Antibody variants against a nucleotidyltransferase domain-containing protein

The target is a nucleotidyltransferase domain-containing protein from Pseudomonadota: MLTEPLRELLSHFHSIKSAFVYGSVAKGTDTERSDIDLMVVGDNLNLSELYSAAQNAEMRLGRKVSPTFLSPEEWQRKASQKGSFVRKVSTLPKIFLIGSEKDLQAWASKN

The starting antibody Fv, with its heavy (H:) and light (L:) chains each numbered sequentially, is: VH: QITLKESGPTLVKPTQTLTLTCTFSGFSLSNSQILLSWIRQPPGKALEWLASILSGDVKFYNPSLKSRLTVTKDTSKNQVVLTMTNMDPVDTATYYCARSTFYYIDYWGQGTLVTVSS VL: DIQMTQSPSSLSTSVGDRVTITCRASQDVFNFLAWYQQKPGKAPKLLIYDADILESGVASRFSGSGSGTDFTFTISSLQPEDVATYFCQQGFRLPWTFGQGTKLEIK

In silico complex, binder last:
């Protein structure tokens, strides 16, 4: 329900390889005041257009959307770093909007 | 070589509007991964992020100051302009423009001290 | 807003000593943490990003560690040119917020 406006908006961005919601929404522990934590992985992401899309989603949902953007190479590099965002998020519940857990695992295992 | 330089008045009176210009070289704001950011530092206090501007004219403002701040860019001149309304003595600070990613600041201008007093 | 609390506020030690500065975030910022050096009257200089990655051209005696809410900055062997104020910055969420700084002096 919370994810459908995001999925629709993000579907227009062909540079996105994977996108998922994490944090309290993905754990099912959120309130109506909680941020929607969004991860977007892709090459050559257009951050201007993505932030505009996130703001549009915020207006529709009445909830703050807090995105984080990484390239697949950055994901791979951070997956090998202890305590990194990627290592931590990899073990947490996710609601995928684009792609799947297997995409993330494939990038992480390439070194 | 990346450079950034702040210019504008060093003394303003309470209630006046501050206008600062950042002139930069060695990089382009057409890069969607690069922000031009404004940060200030009151004497002896912590740095405070004010605003950032990204390619495509996307702007971010510190929520505590949003009603007072405007940032604009002129890409033909490699300039970004910060406007801050209704200045008060507590706004006395060194103002920096800086190049940043979304997560950290990699190049800082020299800074310009702006004093707000009668 | 995410508050950043730095400790200690000031530190006086000897050339060659190991220096440790800590930074605590009020919320999880993962590894989105940077450290800056600011000498009197100068602009800040980036030393470390992503909590533990040294910026290009920065001396190897500087290091960072930590994730989540607790971060540590270390100078392995203090040099005279390291006299400065050091501060952390979280970059996970806007507004970016900064620690109040640690003024480092030599005895």
């Amino acid at each position: 329900m919370l994810t459908e406006p995001l999925r629709e908006l993000l579907s227009h961005f062909h540079s996105i390889k994977s996108a998922f919601v994490y944090g309290s929404v993905a754990k099912g522990t959120d309130t109506e005041r909680s941020d929607i934590d969004l991860m977007v992985v892709g090459d050559n992401l257009n951050l201007s257009e993505l932030y505009s899309a996130a703001q549009n989603a915020e207006m529709r949902l009445g909830r703050k959307v807090s995105p984080t953007f990484l390239s697949p190479e950055e994901w791979q590099r951070k997956a090998s770093q202890k305590g990194s965002f990627v290592r931590k998020v990899s073990t947490l519940p996710k609601i995928f909007l684009i792609g799947s857990e297997k995409d993330l695992q494939a990038w992480a295992s390439k070194n | 070589q990346i450079t950034l330089k702040e210019s504008g008045p060093t003394l303003v009176k309470p209630t006046q509007t501050l206008t600062l210009t950042c002139t930069f070289s060695g990089f382009s704001l057409s890069n969607s991964q690069i922000l031009l950011s404004w940060i200030r530092q009151p004497p002896g206090k912590a740095l405070e992020w004010l605003a950032s501007i990204l390619s495509g004219d996307v702007k971010f403002y510190n929520p505590s100051l949003k009603s007072r701040l405007t940032v604009t860019k002129d890409t033909s001149k490699n300039q970004v302009v910060l406007t801050m309304t209704n200045m008060d003595p507590v706004d006395t600070a060194t103002y920096y423009c800086a190049r940043s990613t979304f997560y950290y600041i990699d190049y800082w201008g020299q800074g310009t001290l702006v004093t707000v007093s009668s | 807003d995410i508050q950043m609390t730095q400790s200690p506020s000031s530190l006086s030690t000897s050339v060659g000593d190991r220096v440790t500065i800590t930074c605590r975030a009020s919320q999880d910022v993962f590894n989105f943490l940077a450290w800056y050096q600011q000498k009197p009257g100068k602009a800040p200089k980036l030393l470390i990003y992503d909590a533990d990655i040294l910026e290009s051209g920065v001396a190897s005696r500087f290091s960072g560690s930590g994730s989540g809410t607790d971060f540590t900055f270390t100078i392995s062997s203090l040099q005279p040119e390291d006299v400065a104020t050091y501060f952390c910055q979280q970059g996970f969420r806007l507004p970016w917020t900064f620690g109040q700084g640690t003024k480092l002096e030599i005895k």

All structures and binding effects here are computed rather than measured, so they may be mistaken.

Is H:F60W predicted to improve on the starting design? No, it is a large step backward. In CDR-H2, H:F60 rests against the target's Y51, whereas the tryptophan design yields no reliable model of the complex. The larger ring may be hard to fit, though there are no new contacts to check that against. The starting design remains the template, the best so far and the base for the next swap.

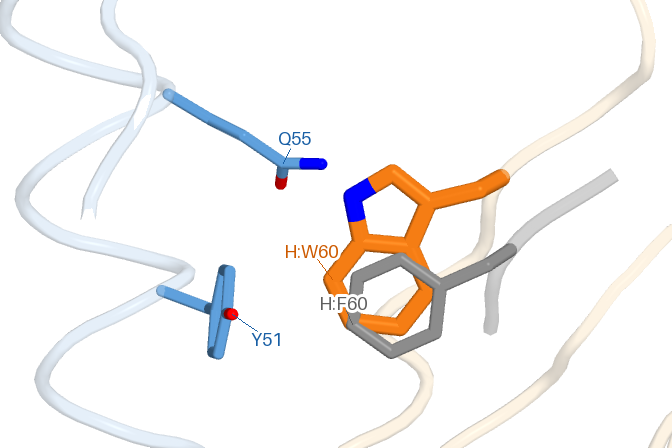
H:F60W beside target Y51 and Q55, with the old side chain in gray, the new one in orange and target residues in blue. Here and below, any dashes link polar atoms that lie close in one sampled model; the discussion ignores those that don't recur across predictions.

Would L:R93T be a gain or a loss for predicted binding? A heavy loss. This CDR-L3 arginine forms a salt bridge with target D37 and hydrogen bonds to both the backbone and side chain of target S66. The threonine design cannot be placed with confidence, plausibly because a short, neutral side chain supplies neither the reach nor the charge.

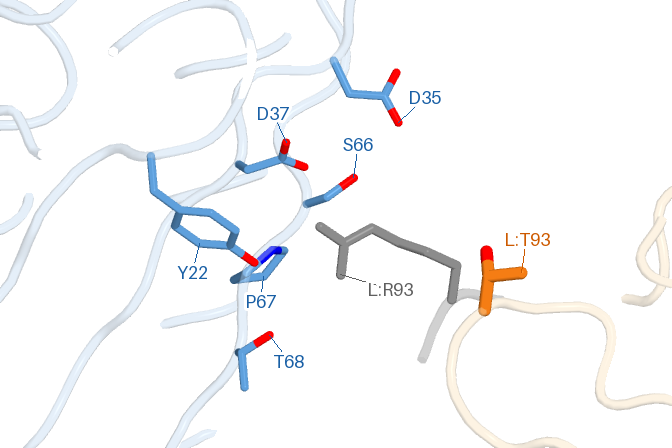
L:R93T with target Y22, D35, D37 and S66.

Would H:V58G be expected to mature affinity? No, it erodes predicted affinity. The valine in CDR-H2 sits against target S48, and with glycine the binding arrangement becomes uncertain. Removing the side chain probably gives up that packing and may also loosen the loop.

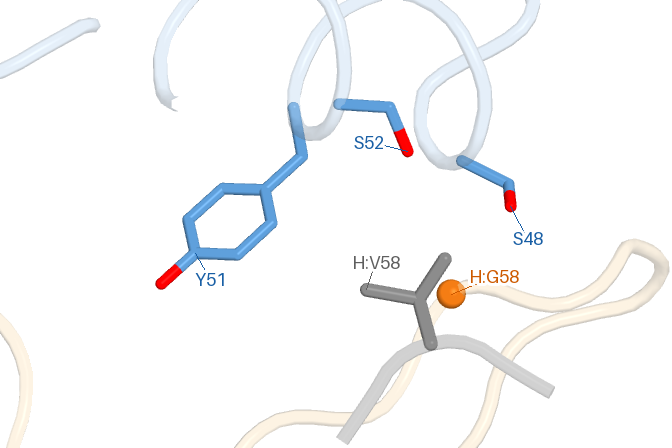
H:V58G with target S48, Y51 and S52.

Does L:N31D improve on the template in the predictions? Yes, it is an improvement. The asparagine in CDR-L1 touches target S84 and hydrogen bonds to the backbone of target F85. Aspartate keeps both contacts and adds a salt bridge to target K78, so the benefit likely comes from adding charge with little change in shape. This design becomes the template.

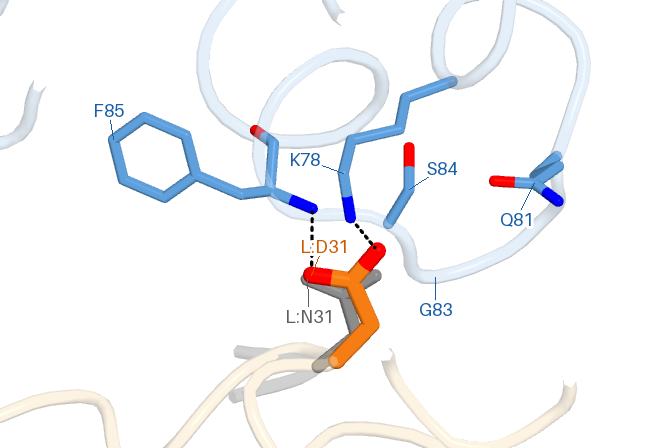
L:N31D with target K78, S84 and F85.

Is H:V58M a gain or a loss for modelled binding? Neither one. Methionine trades valine's contact with target S48 for packing against Y51, S52 and Q55, while L:R93 picks up a hydrogen bond to target Y22. The wider reach brings no clear benefit, perhaps because a flexible side chain is costly to hold still. The template keeps valine.

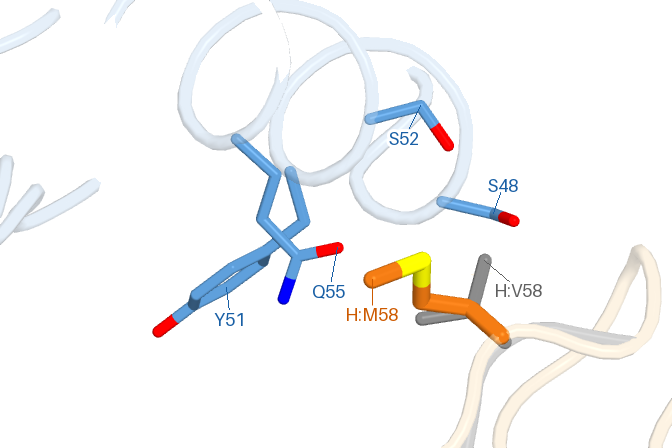
H:V58M with target S48, Y51, S52 and Q55.

Would H:L54N count as an affinity-maturing swap? No, predicted affinity falls sharply. The CDR-H2 leucine lies against L47 and S48 on a target helix, and no dependable structure emerges with asparagine. Since the two side chains are similar in size, the likely problem is putting a polar amide beside the target's hydrophobic L47.

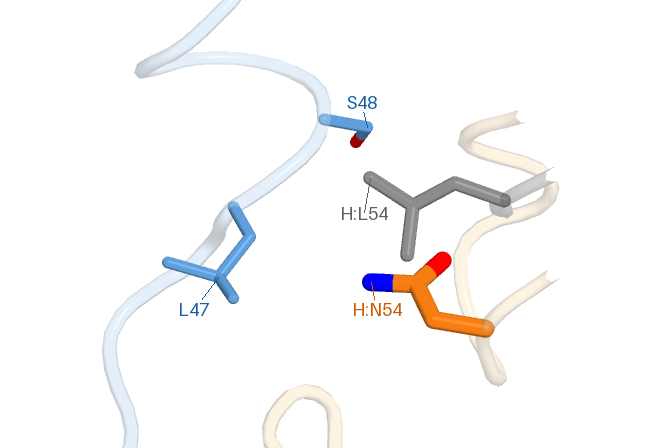
H:L54N with target L47 and S48.

Is H:Y103R predicted to do better than the template? Yes, it is a step forward. The CDR-H3 tyrosine hydrogen bonds to the backbone of target F69, and arginine preserves that bond while forming a salt bridge with target E74. Other contacts shift too: the H:K59 backbone gains a hydrogen bond to target Q55, and L:D50 loses a salt bridge to target R77. The new pairing with E74 is the simplest explanation, and the swap is carried forward.

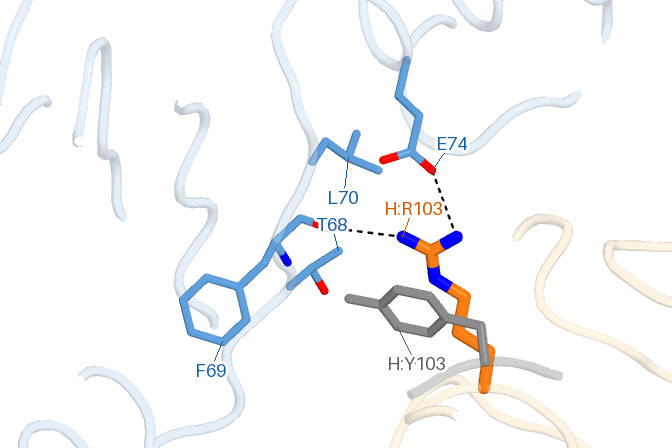
H:Y103R with target T68, F69, L70 and E74.

Would computed binding gain or lose from L:F92Q? It loses. In CDR-L3, the phenylalanine only grazes target Y22, D37, T68 and F85, and glutamine brushes Y22 alone. Among the changes elsewhere, L:D31 loses its contacts with target S84 and F85. The ring may therefore help position its neighbours, despite its own light touch.

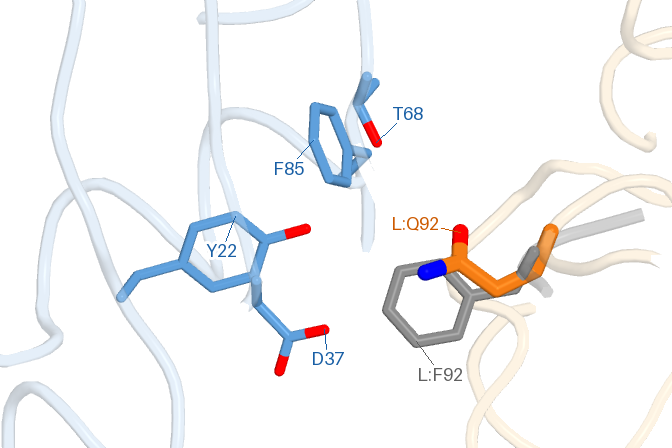
L:F92Q with target Y22, D37, T68 and F85.

Is H:F60W expected to mature affinity on the current template? No, predicted affinity drops. This time the complex can be modelled, and tryptophan leans on target Y51 just as phenylalanine does. The contacts do not explain the drop, but the larger ring has now fared worse in two backgrounds.

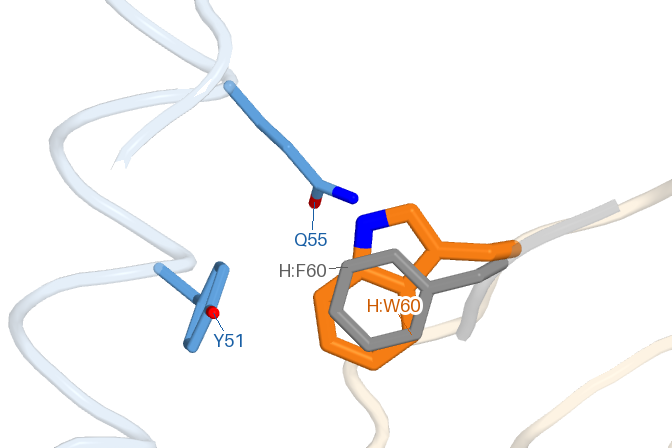
H:F60W with target Y51 and Q55.

Is H:F60S a predicted improvement on the template? Yes, it comes out ahead. Serine stays in contact with target Y51 and adds a hydrogen bond to it, which phenylalanine cannot offer. H:S32 gains a backbone hydrogen bond with target S48, H:V58 reaches target S52 and H:F102 reaches target F69, although H:S32 and H:L54 each give up some packing. A small polar residue may let the heavy chain settle more favorably. Serine joins the template.

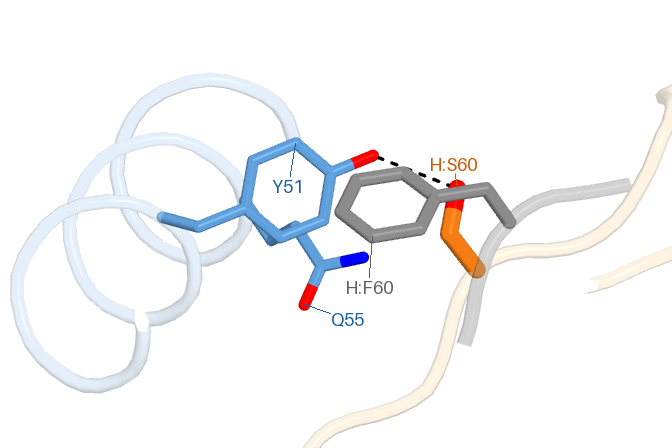
H:F60S with target Y51 and Q55.

Does L:D50Y bring a gain or a loss in predicted binding? A large loss. The CDR-L2 aspartate forms a salt bridge with target K78, which tyrosine hardly contacts. H:S32, H:Q33 and H:F102 also lose contacts, while H:R103 gains a hydrogen bond to target T68. Negative charge seems important here even with L:D31 available to the same lysine, and the added bulk may also disturb the fit.

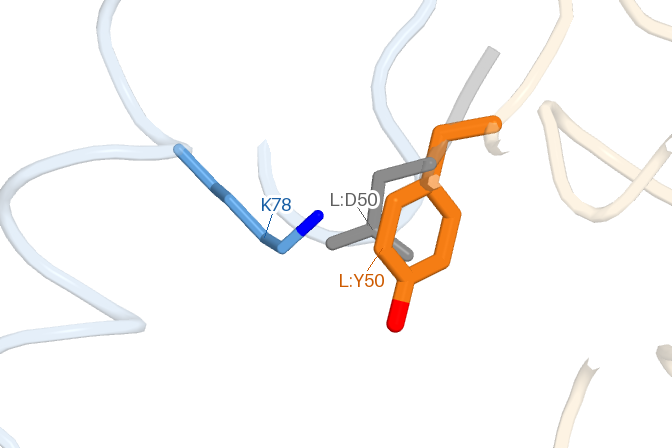
L:D50Y with target K78.

Would H:S32M mature affinity in the model? No, it erodes it. The CDR-H1 serine touches target N46 and hydrogen bonds to the backbones of L47 and S48. Methionine still touches N46 and makes a backbone bond with L47, but its bond to S48 is gone, although H:S55 gains one there. A small hydroxyl side chain probably suits the exposed backbone at the start of this helix better.

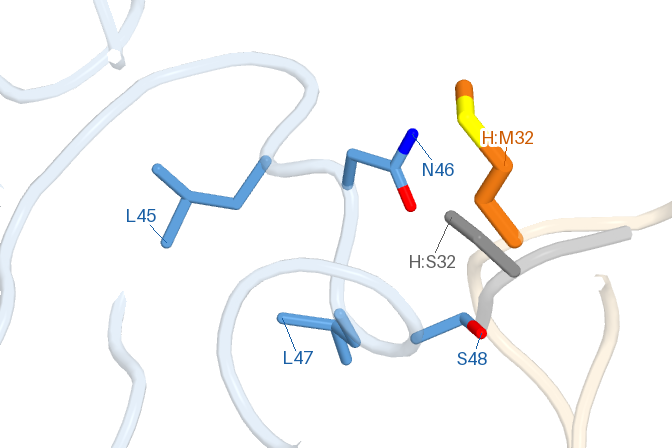
H:S32M with target L45, N46, L47 and S48.

Is the L:F30P design predicted to beat the template? No, it is a step backward. In CDR-L1, phenylalanine lies against both F85 and K88 of the target, while proline reaches only F85. H:S32 also loses its hydrogen bond to target L47. The smaller ring appears unable to span the patch.

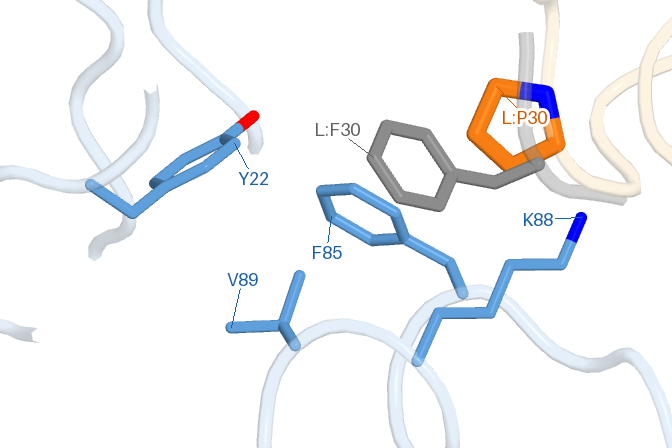
L:F30P with target Y22, F85, K88 and V89.

Would H:S60E be a gain or a loss for computed binding? A loss. Glutamate still touches target Y51 but hydrogen bonds to Q55 instead. Meanwhile, H:S32 loses its bonds to target L47 and S48, and H:V58 parts from target S52. Polarity alone seems insufficient at this position, where serine's small size or lack of charge may matter as well.

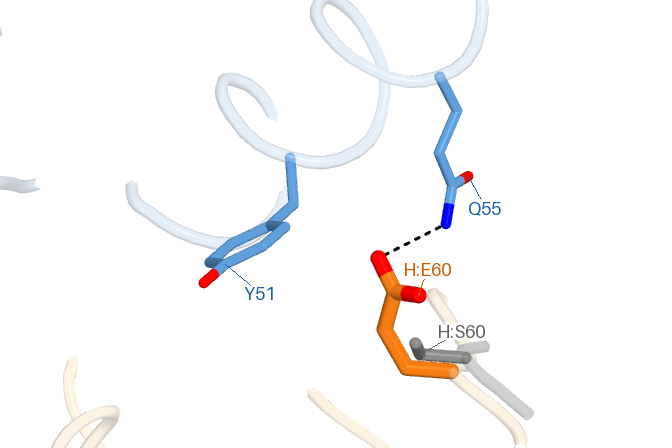
H:S60E with target Y51 and Q55.

Could L:F30N be considered affinity-maturing? No, modelled affinity declines. Like proline, asparagine keeps the contact with target F85 and loses the one with K88, again suggesting that a larger side chain is needed. In addition, L:D50 ends up near the like-charged target E74, and H:S32 loses hydrogen bonds to target L47 and S48.

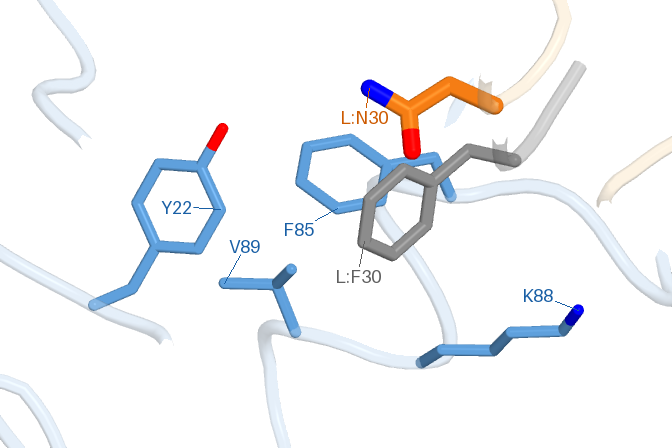
L:F30N with target Y22, F85, K88 and V89.

Is L:F30Y predicted to be an improvement on the template? No, the two are roughly equal. Tyrosine covers target F85 and K88 as phenylalanine does, with no evident benefit from its hydroxyl. Alongside proline and asparagine, this points to a preference for an aromatic ring. The template keeps phenylalanine.

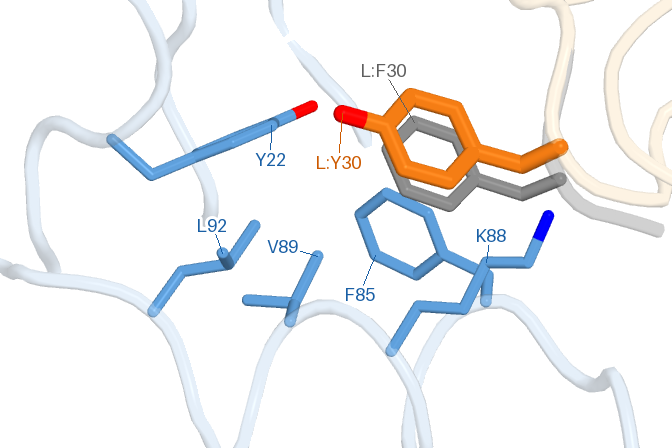
L:F30Y with target Y22, F85, K88, V89 and L92.

The best design overall is H:F60S + H:Y103R + L:N31D, which has a confidently modelled interface and is predicted to bind far better than the start: VH: QITLKESGPTLVKPTQTLTLTCTFSGFSLSNSQILLSWIRQPPGKALEWLASILSGDVKSYNPSLKSRLTVTKDTSKNQVVLTMTNMDPVDTATYYCARSTFRYIDYWGQGTLVTVSS VL: DIQMTQSPSSLSTSVGDRVTITCRASQDVFDFLAWYQQKPGKAPKLLIYDADILESGVASRFSGSGSGTDFTFTISSLQPEDVATYFCQQGFRLPWTFGQGTKLEIK

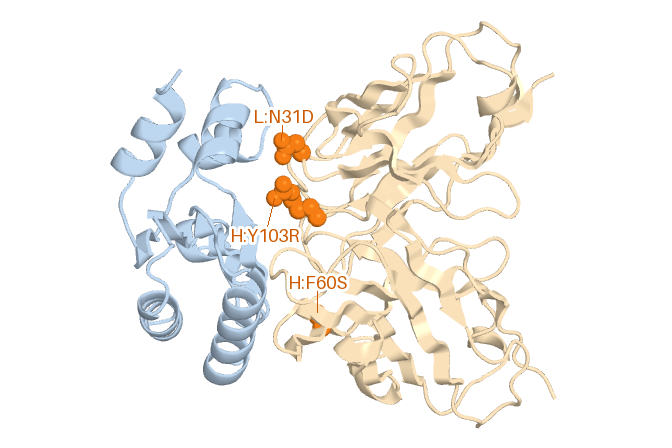
The whole final complex, with the target in pale blue, the binder in pale orange and the side chains that differ from the start as orange spheres.

So what does this target want from a binder? The predictions favor opposite charges facing its charged residues. That means aspartates at L:31 and L:50 for target K78, arginine at H:103 for target E74, and arginine at L:93 for target D35 and D37. L:D28 also pairs with target K88, though no swap tests its importance.

Along the target helix bearing L47, S48 and Y51, the predictions favor a mix of hydrophobic packing and small hydrogen-bonding side chains: leucine at H:54, valine or methionine at H:58, and serines at H:32 and H:60. On the light chain, they favor phenylalanine or tyrosine at L:30 against target F85 and K88, and phenylalanine at L:92 near target Y22.

The swaps to avoid, by the same predictions, are those that remove the charge at L:50 or L:93, make H:54 or L:92 polar, strip the side chain from H:58 or take the aromatic ring from L:30. Larger side chains at H:32 and H:60 also fare worse than serine in every case modelled.